Q: The target is a MarR family transcriptional regulator from Pseudomonadota.

Target sequence: MALEADLKDLGWEIWNRWREHGRRSGSMELTAAELDYLYALLSTPDGMRLTQLAALLRVSKASASTMVGKLEARGYLYRSACPEDGRAVLLHASDKARHIEKEEHDVYAETAAALRQGLDEQERRELERLLDKACKGLRRDD

Starting binder: SFIIFLILQQIINDSIPEGLTEEEIEEKVQKKVEEMIERLGVSPEEVSSLAFFLLRFLRFILN

Predicted structure:
């Protein structure tokens, strides 16, 4: 019962930190459709043409053009000239988009730091040991 | 990955203000999961695990 309540409290704390990080960075303002575009670009390091992106996501070229313009204006993607065809433009995920993957790491790092502030060094080591042991038990039951 | 998690989370967030039931939200999430597997080439196991996590977390928060 006490552990269950603590898990609820921890879950809420982690969730609130995700919301706050996303609000500051703007990533929580991105729709699922916008994130689909960013995922596709993040998965393609060399970039892709607008027509390729539209085909991958099964949207019209007009819809893709509108969405790309919005994401570019918000700093989530940039354009470059294709070196092999100067008339072609390649779309790339920006560093701002790459930062989205880092947000998860930051949330957990900050949550862990906050938890440690309430504990002395011995208590911190014991918590880490017991939690590691418990989490390994979860993996074996899988 | 985290961006896949955010995609699924935003579908859930968009569904709550519309007043959809948990079953309706689960259906929308599952449909999106199938779409991501087919179109974006994401791992079926990873996406399904994230979907189960988010739907269970939804029930936990709402109760």
């Amino acid at each position: 019962m006490a552990l269950e309540a603590d898990l609820k409290d921890l879950g809420w704390e982690i969730w609130n930190r995700w919301r706050e990080h996303g609000r500051r960075s703007g990533s929580m303002e991105l729709t699922a459709a916008e994130l689909d575009y960013l995922y596709a670009l993040l998965s393609t390091p060399d970039g892709m043409r607008l027509t390729q992106l539209a085909a991958l996501l099964r949207v019209s070229k007009a819809s893709a053009s509108t969405m790309v313009g919005k994401l570019e204006a918000r700093g989530y993607l940039y354009r470059s000239a294709c070196p092999e065809d100067g008339r072609a433009v390649l779309l790339h995920a920006s560093d701002k988009a790459r930062h989205i993957e880092k947000e998860e790491h930051d949330v957990y790092a900050e949550t862990a730091a906050a938890l440690r502030q309430g504990l002395d060094e011995q208590e911190r080591r014991e918590l880490e040991r017991l939690l590691d042991k418990a989490c390994k038990g979860l993996r074996r039951d899988d | 990955s985290f961006i896949i998690f955010l995609i699924l989370q935003q579908i859930i967030n968009d569904s709550i203000p519309e007043g959809l039931t948990e079953e309706e939200i689960e259906e929308k999430v599952q449909k999106k999961v199938e779409e991501m597997i087919e179109r974006l080439g994401v791992s079926p196991e990873e996406v399904s695990s994230l979907a189960f996590f988010l739907l269970r977390f939804l029930r936990f928060i709402l109760n």

A: Every structure here is computed, and every effect on binding is a prediction from the modelled interface, not a measurement.

Q: The first trial changes the binder with L6F in helix 1 and E38Y in helix 2. What happens?

A: The predicted effect is strongly negative. The binder's Leu6 only grazes the target's Leu35 and Ile100, while its Glu38 forms a salt bridge with target Arg58. Tyrosine cannot supply that charge, but the variant has no reliable placement, so the cause is unclear.

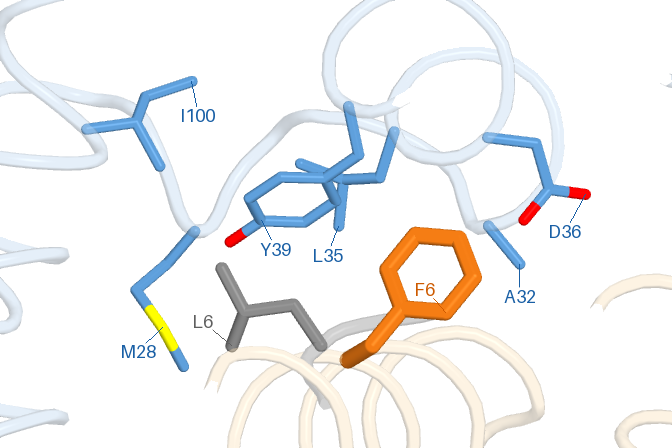
L6F near target Leu35, Tyr39 and Ile100, with the old side chain gray, the new one orange and target residues blue. Throughout, dashed lines are the polar contacts of just the one model drawn; some don't hold up in repeat predictions, and the text doesn't count them.

Q: What about F2I, I4V and L40I?

A: This variant is predicted to bind worse, and its position is uncertain. The original Phe2 rests against target Trp18 and Ile100, and binder Ile4 and Leu40 meet target Tyr39. Smaller or differently branched side chains may fit those surfaces poorly.

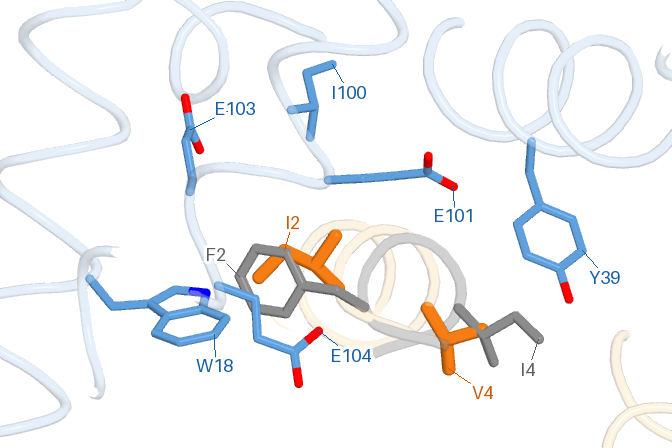
F2I and I4V with target Trp18, Tyr39 and Ile100.

Q: And F57W with F60E, in helix 3?

A: The predicted effect is strongly positive, giving a new running best. Binder position 57 trades target Gly11 for Trp12 while keeping Trp15, plausibly offering these rings more aromatic surface. Binder Glu60 replaces simple contact with target Lys8 by a salt bridge. Either change could be responsible.

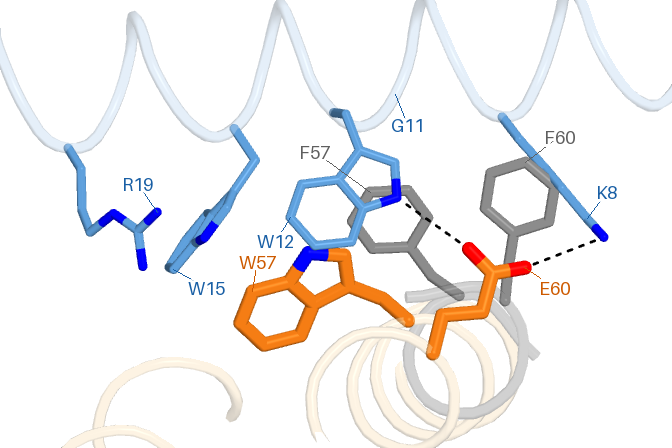
F57W and F60E with target Lys8, Trp12 and Trp15.

Q: How do K32H, F53N and L54A fare?

A: They are predicted to improve binding, and all are carried forward. Binder His32 hydrogen-bonds to target Asp36, replacing a salt bridge. Binder positions 53 and 54 previously lack lasting contacts; now Asn53 meets target Trp12 and Trp15, and Ala54 meets Trp15. Smaller side chains may let helix 3 settle closer, although the bridge to target Lys8 disappears.

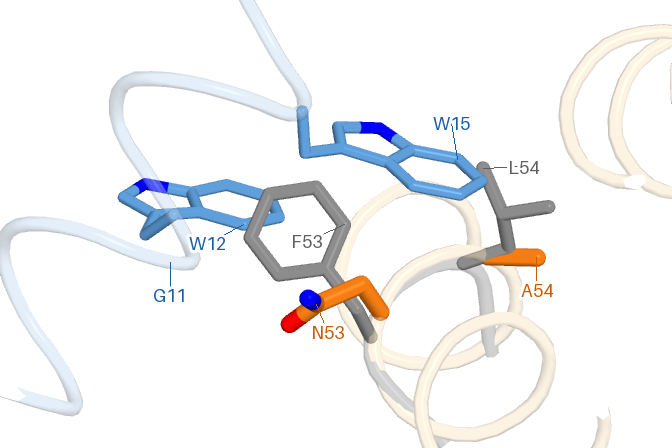
F53N and L54A with target Trp12 and Trp15, the old binder overlaid on the new pose.

Q: What comes of I4W, V42L and A54W?

A: The design is predicted to bind far worse, with no dependable pose. In the running best, Ile4 and the loop residue Val42 lie against target Tyr39, and Ala54 against target Trp15. All three replacements are larger, so crowding is plausible.

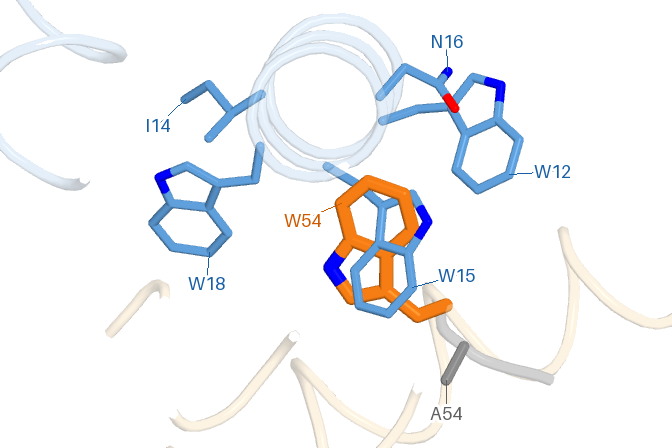
A54W near target Trp12, Trp15 and Trp18, the variant overlaid on the earlier pose.

Q: Next come F5K and L50Q. What is their effect?

A: Strongly negative, in the prediction. Binder Phe5 covers target Trp15, Trp18 and Arg19; lysine keeps only Trp18 of these and pairs with target Glu104. Binder Gln50 loses leucine's contacts with both tryptophans. A salt bridge apparently cannot replace this hydrophobic cover.

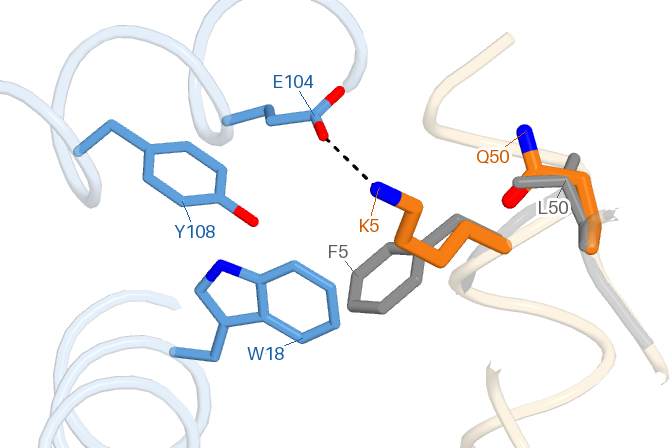
F5K and L50Q with target Trp18 and Glu104, the old binder overlaid on the new pose.

Q: And F5Y, E38D and R56H?

A: Predicted binding is much worse. Binder Asp38 preserves the salt bridge to target Arg58, but Tyr5 loses phenylalanine's partners, and His56 loses arginine's contact with target Trp12. Disengaging from the tryptophans is a likely cost.

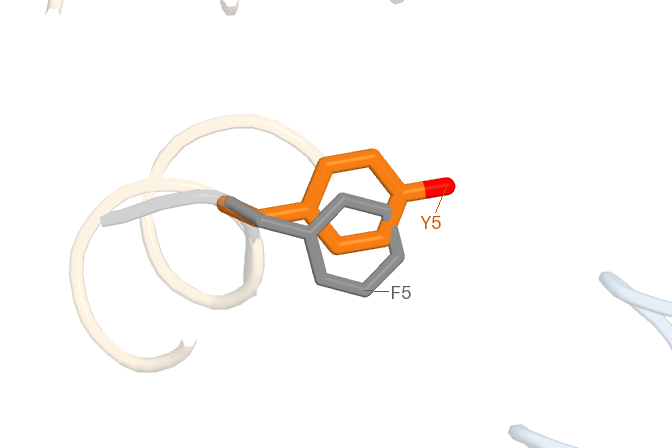
F5Y, with the old binder overlaid on the new pose and no target residue near enough to draw.

Q: What do L50Y and R56S do?

A: Their predicted effect is negative. Binder Tyr50 gives up target Trp15 and Trp18, and Ser56 gives up target Trp12. Tyrosine may be too bulky for leucine's place, and serine too short to lie along an indole ring as arginine can.

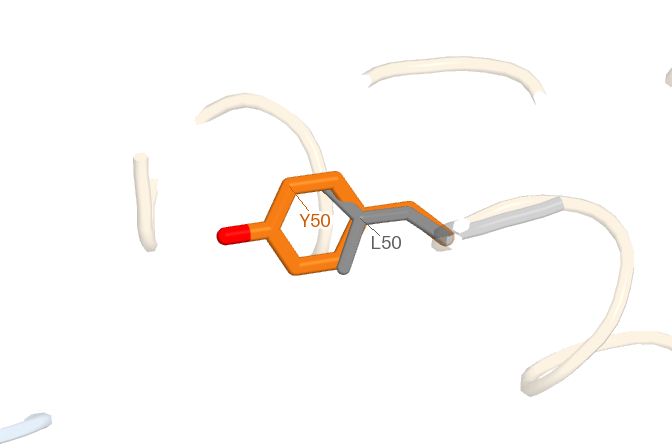
L50Y, with the old binder overlaid on the new pose and no target residue near enough to draw.

Q: How about S49F with N53M?

A: The pair is predicted to bind far worse. Neither serine nor phenylalanine at binder position 49 holds a contact. Binder Met53 keeps target Trp15 but loses Trp12, and Phe2 loses its backbone hydrogen bond to target Glu104. Compact asparagine may fit better beside the rings.

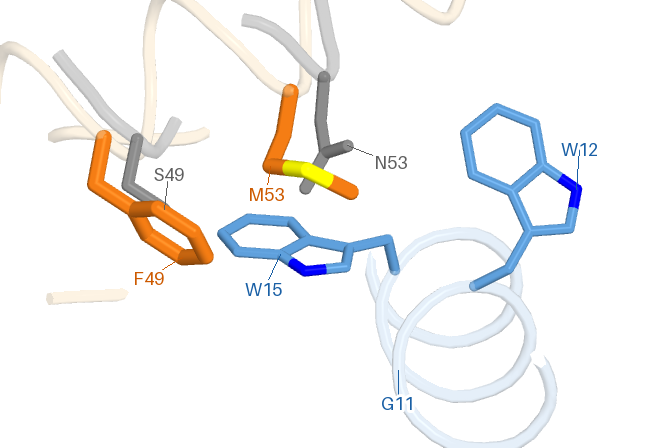
N53M and S49F with target Gly11, Trp12 and Trp15.

Q: What follows from S1K, F2Y and V42L?

A: A large negative effect is predicted. Binder Tyr2 keeps phenylalanine's packing and hydrogen-bonds to target Glu103 and the Gly22 backbone. The backbone bond to target Glu104 shifts from binder position 2 to Lys1, and Leu42 still meets target Tyr39. These contacts do not explain the decline.

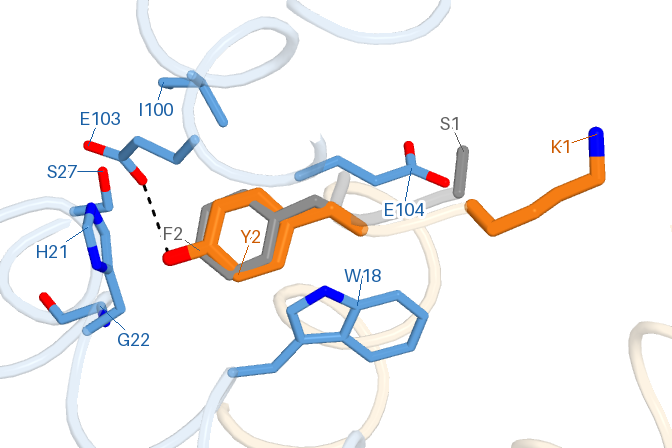
F2Y and S1K with target Trp18, Gly22, Glu103 and Glu104.

Q: And E35Q with W57Y?

A: This design is predicted to bind better and becomes the running best. Binder Tyr57 touches target Trp12 and Arg19, as tryptophan does by this stage, and binder position 35 has no lasting contact either way. The contacts leave the gain unexplained.

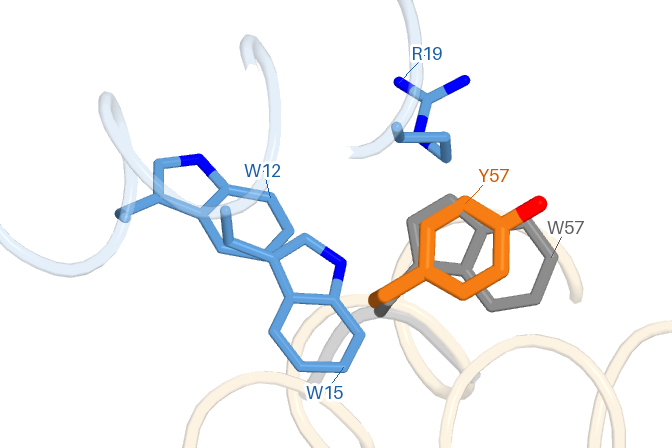
W57Y with target Trp12, Trp15 and Arg19.

Q: What happens with F5Y and N13Q?

A: The predicted effect is strongly negative. Binder Tyr5 keeps target Trp15, Trp18, Arg19 and Met28, adding a hydrogen bond to the Arg19 backbone, while Gln13 loses a faint touch on Met28. Binder Gln9 leaves Arg19, and Phe2 loses its bond to target Glu104. Accommodating the hydroxyl may disturb helix 1.

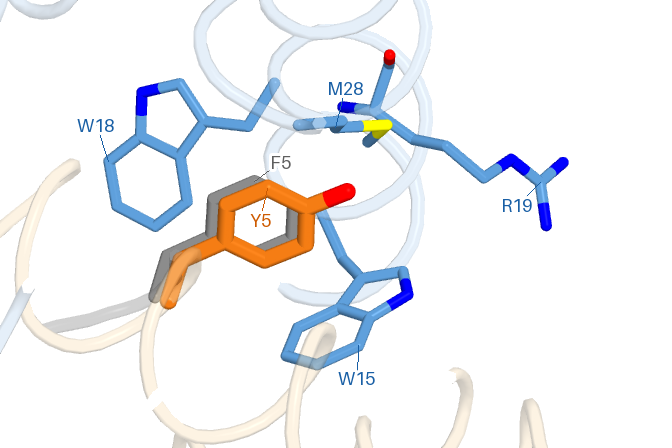
F5Y with target Trp15, Trp18, Arg19 and Met28.

Q: And F2Y paired with F5V?

A: It is predicted to bind much worse. Binder Tyr2 again adds hydrogen bonds but loses target Glu104. Binder Val5 reaches target Trp15 and Trp18 but no longer Arg19 or Met28, suggesting it is too small.

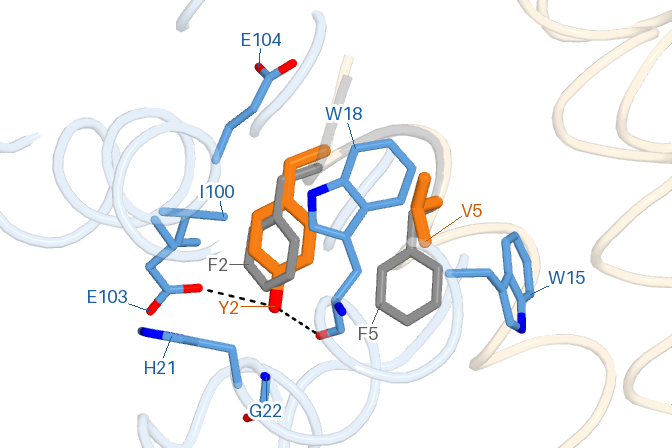
F2Y and F5V with target Trp15, Trp18, Gly22 and Glu103.

Q: How do S1L and R39Y turn out?

A: The predicted effect is negative. Binder Leu1 gains packing on target Trp18 and a backbone bond to Glu104. Binder Tyr39 removes a like charge beside target Arg58, but loses arginine's hydrogen bond to the target's Leu57 backbone, and binder Glu38 loses its salt bridge. Those bonds may outweigh the repulsion.

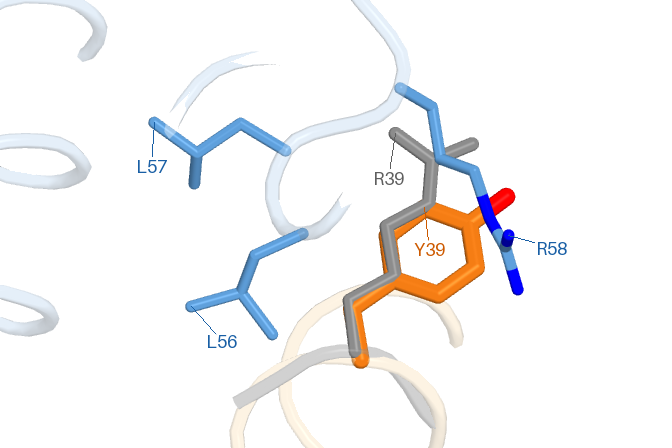
R39Y with target Leu56, Leu57 and Arg58.

Q: What about M36L, S49F and L50I?

A: The predicted effect is about neutral, so the running best stays. Binder Ile50 keeps target Trp15 and Trp18, Phe49 reaches target Gly11, and Leu36 skims target Asp36 as methionine does. An aliphatic swap at 50 seems tolerable. So does S49F, which casts suspicion on N53M in their earlier pairing.

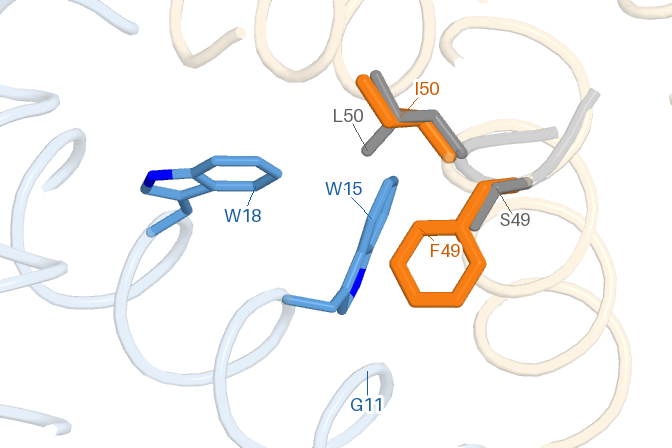
L50I and S49F with target Gly11, Trp15 and Trp18.

Q: And I11V, E34R and M36L?

A: Together they are predicted to bind better, and are kept. Binder Val11 and Leu36 still just brush target Ala32 and Asp36 respectively, and position 34 remains without a lasting contact. Elsewhere, binder Asp14 gains target Thr31 and Leu40 gains target Leu57, so the benefit may be indirect.

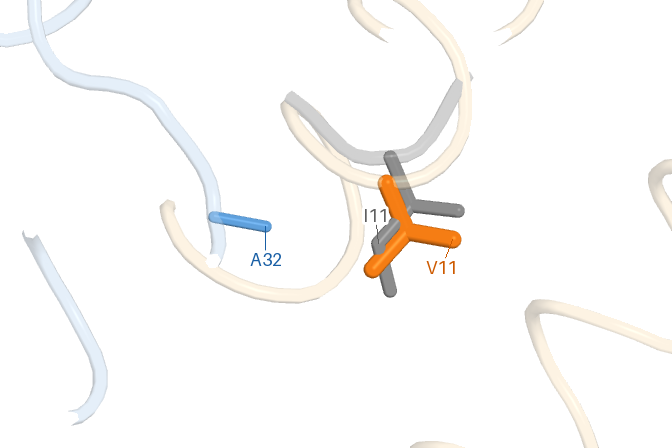
I11V beside target Ala32.

Q: What do F5W and Y57Q give?

A: A strongly negative predicted effect, with no trustworthy pose. In the running best, Phe5 meets target Trp15, Trp18 and Arg19, and Tyr57 meets target Trp12 and Arg19. Tryptophan may overfill the first site, while glutamine removes the ring from the second.

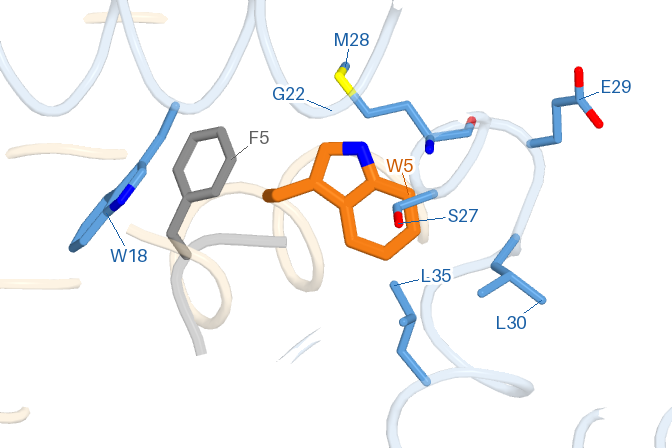
F5W near target Trp18, Ser27 and Met28, the variant overlaid on the earlier pose.

Q: Which design is best overall?

A: The one completed by I11V, E34R and M36L, which also carries K32H, E35Q, F53N, L54A, F57Y and F60E. It is predicted to bind far better than the start, with a confidently modelled interface.

Final binder: SFIIFLILQQVINDSIPEGLTEEEIEEKVQKHVRQLIERLGVSPEEVSSLAFNALRYLREILN

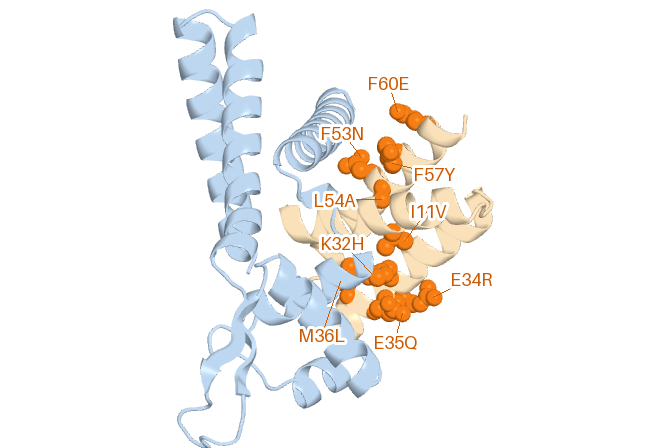
The final complex, with the target pale blue, the binder pale orange and side chains differing from the start as orange spheres.

Q: What does this target want from a binder?

A: The predictions favor close cover of the target's Trp12, Trp15 and Trp18, though changes always come in groups, so individual preferences are inferred. On the binder, that means phenylalanine at 2 and 5, leucine or isoleucine at 50, compact Asn53 and Ala54, long Arg56, and tyrosine or tryptophan at 57.

Around target Leu35 and Tyr39, the favored design keeps aliphatic side chains at binder positions 3, 4, 6, 7, 40 and 42. Polar anchors complete it: binder Gln10 bonds to the backbone of target Met28 and Leu30, His32 to target Asp36, and Arg39 to the target's Leu57 backbone.

The predictions argue against replacing binder Phe2 or Phe5, even with tyrosine's extra hydrogen bonds, against added bulk at 4 or 54, and against giving up tryptophan contacts at 50, 53 or 56.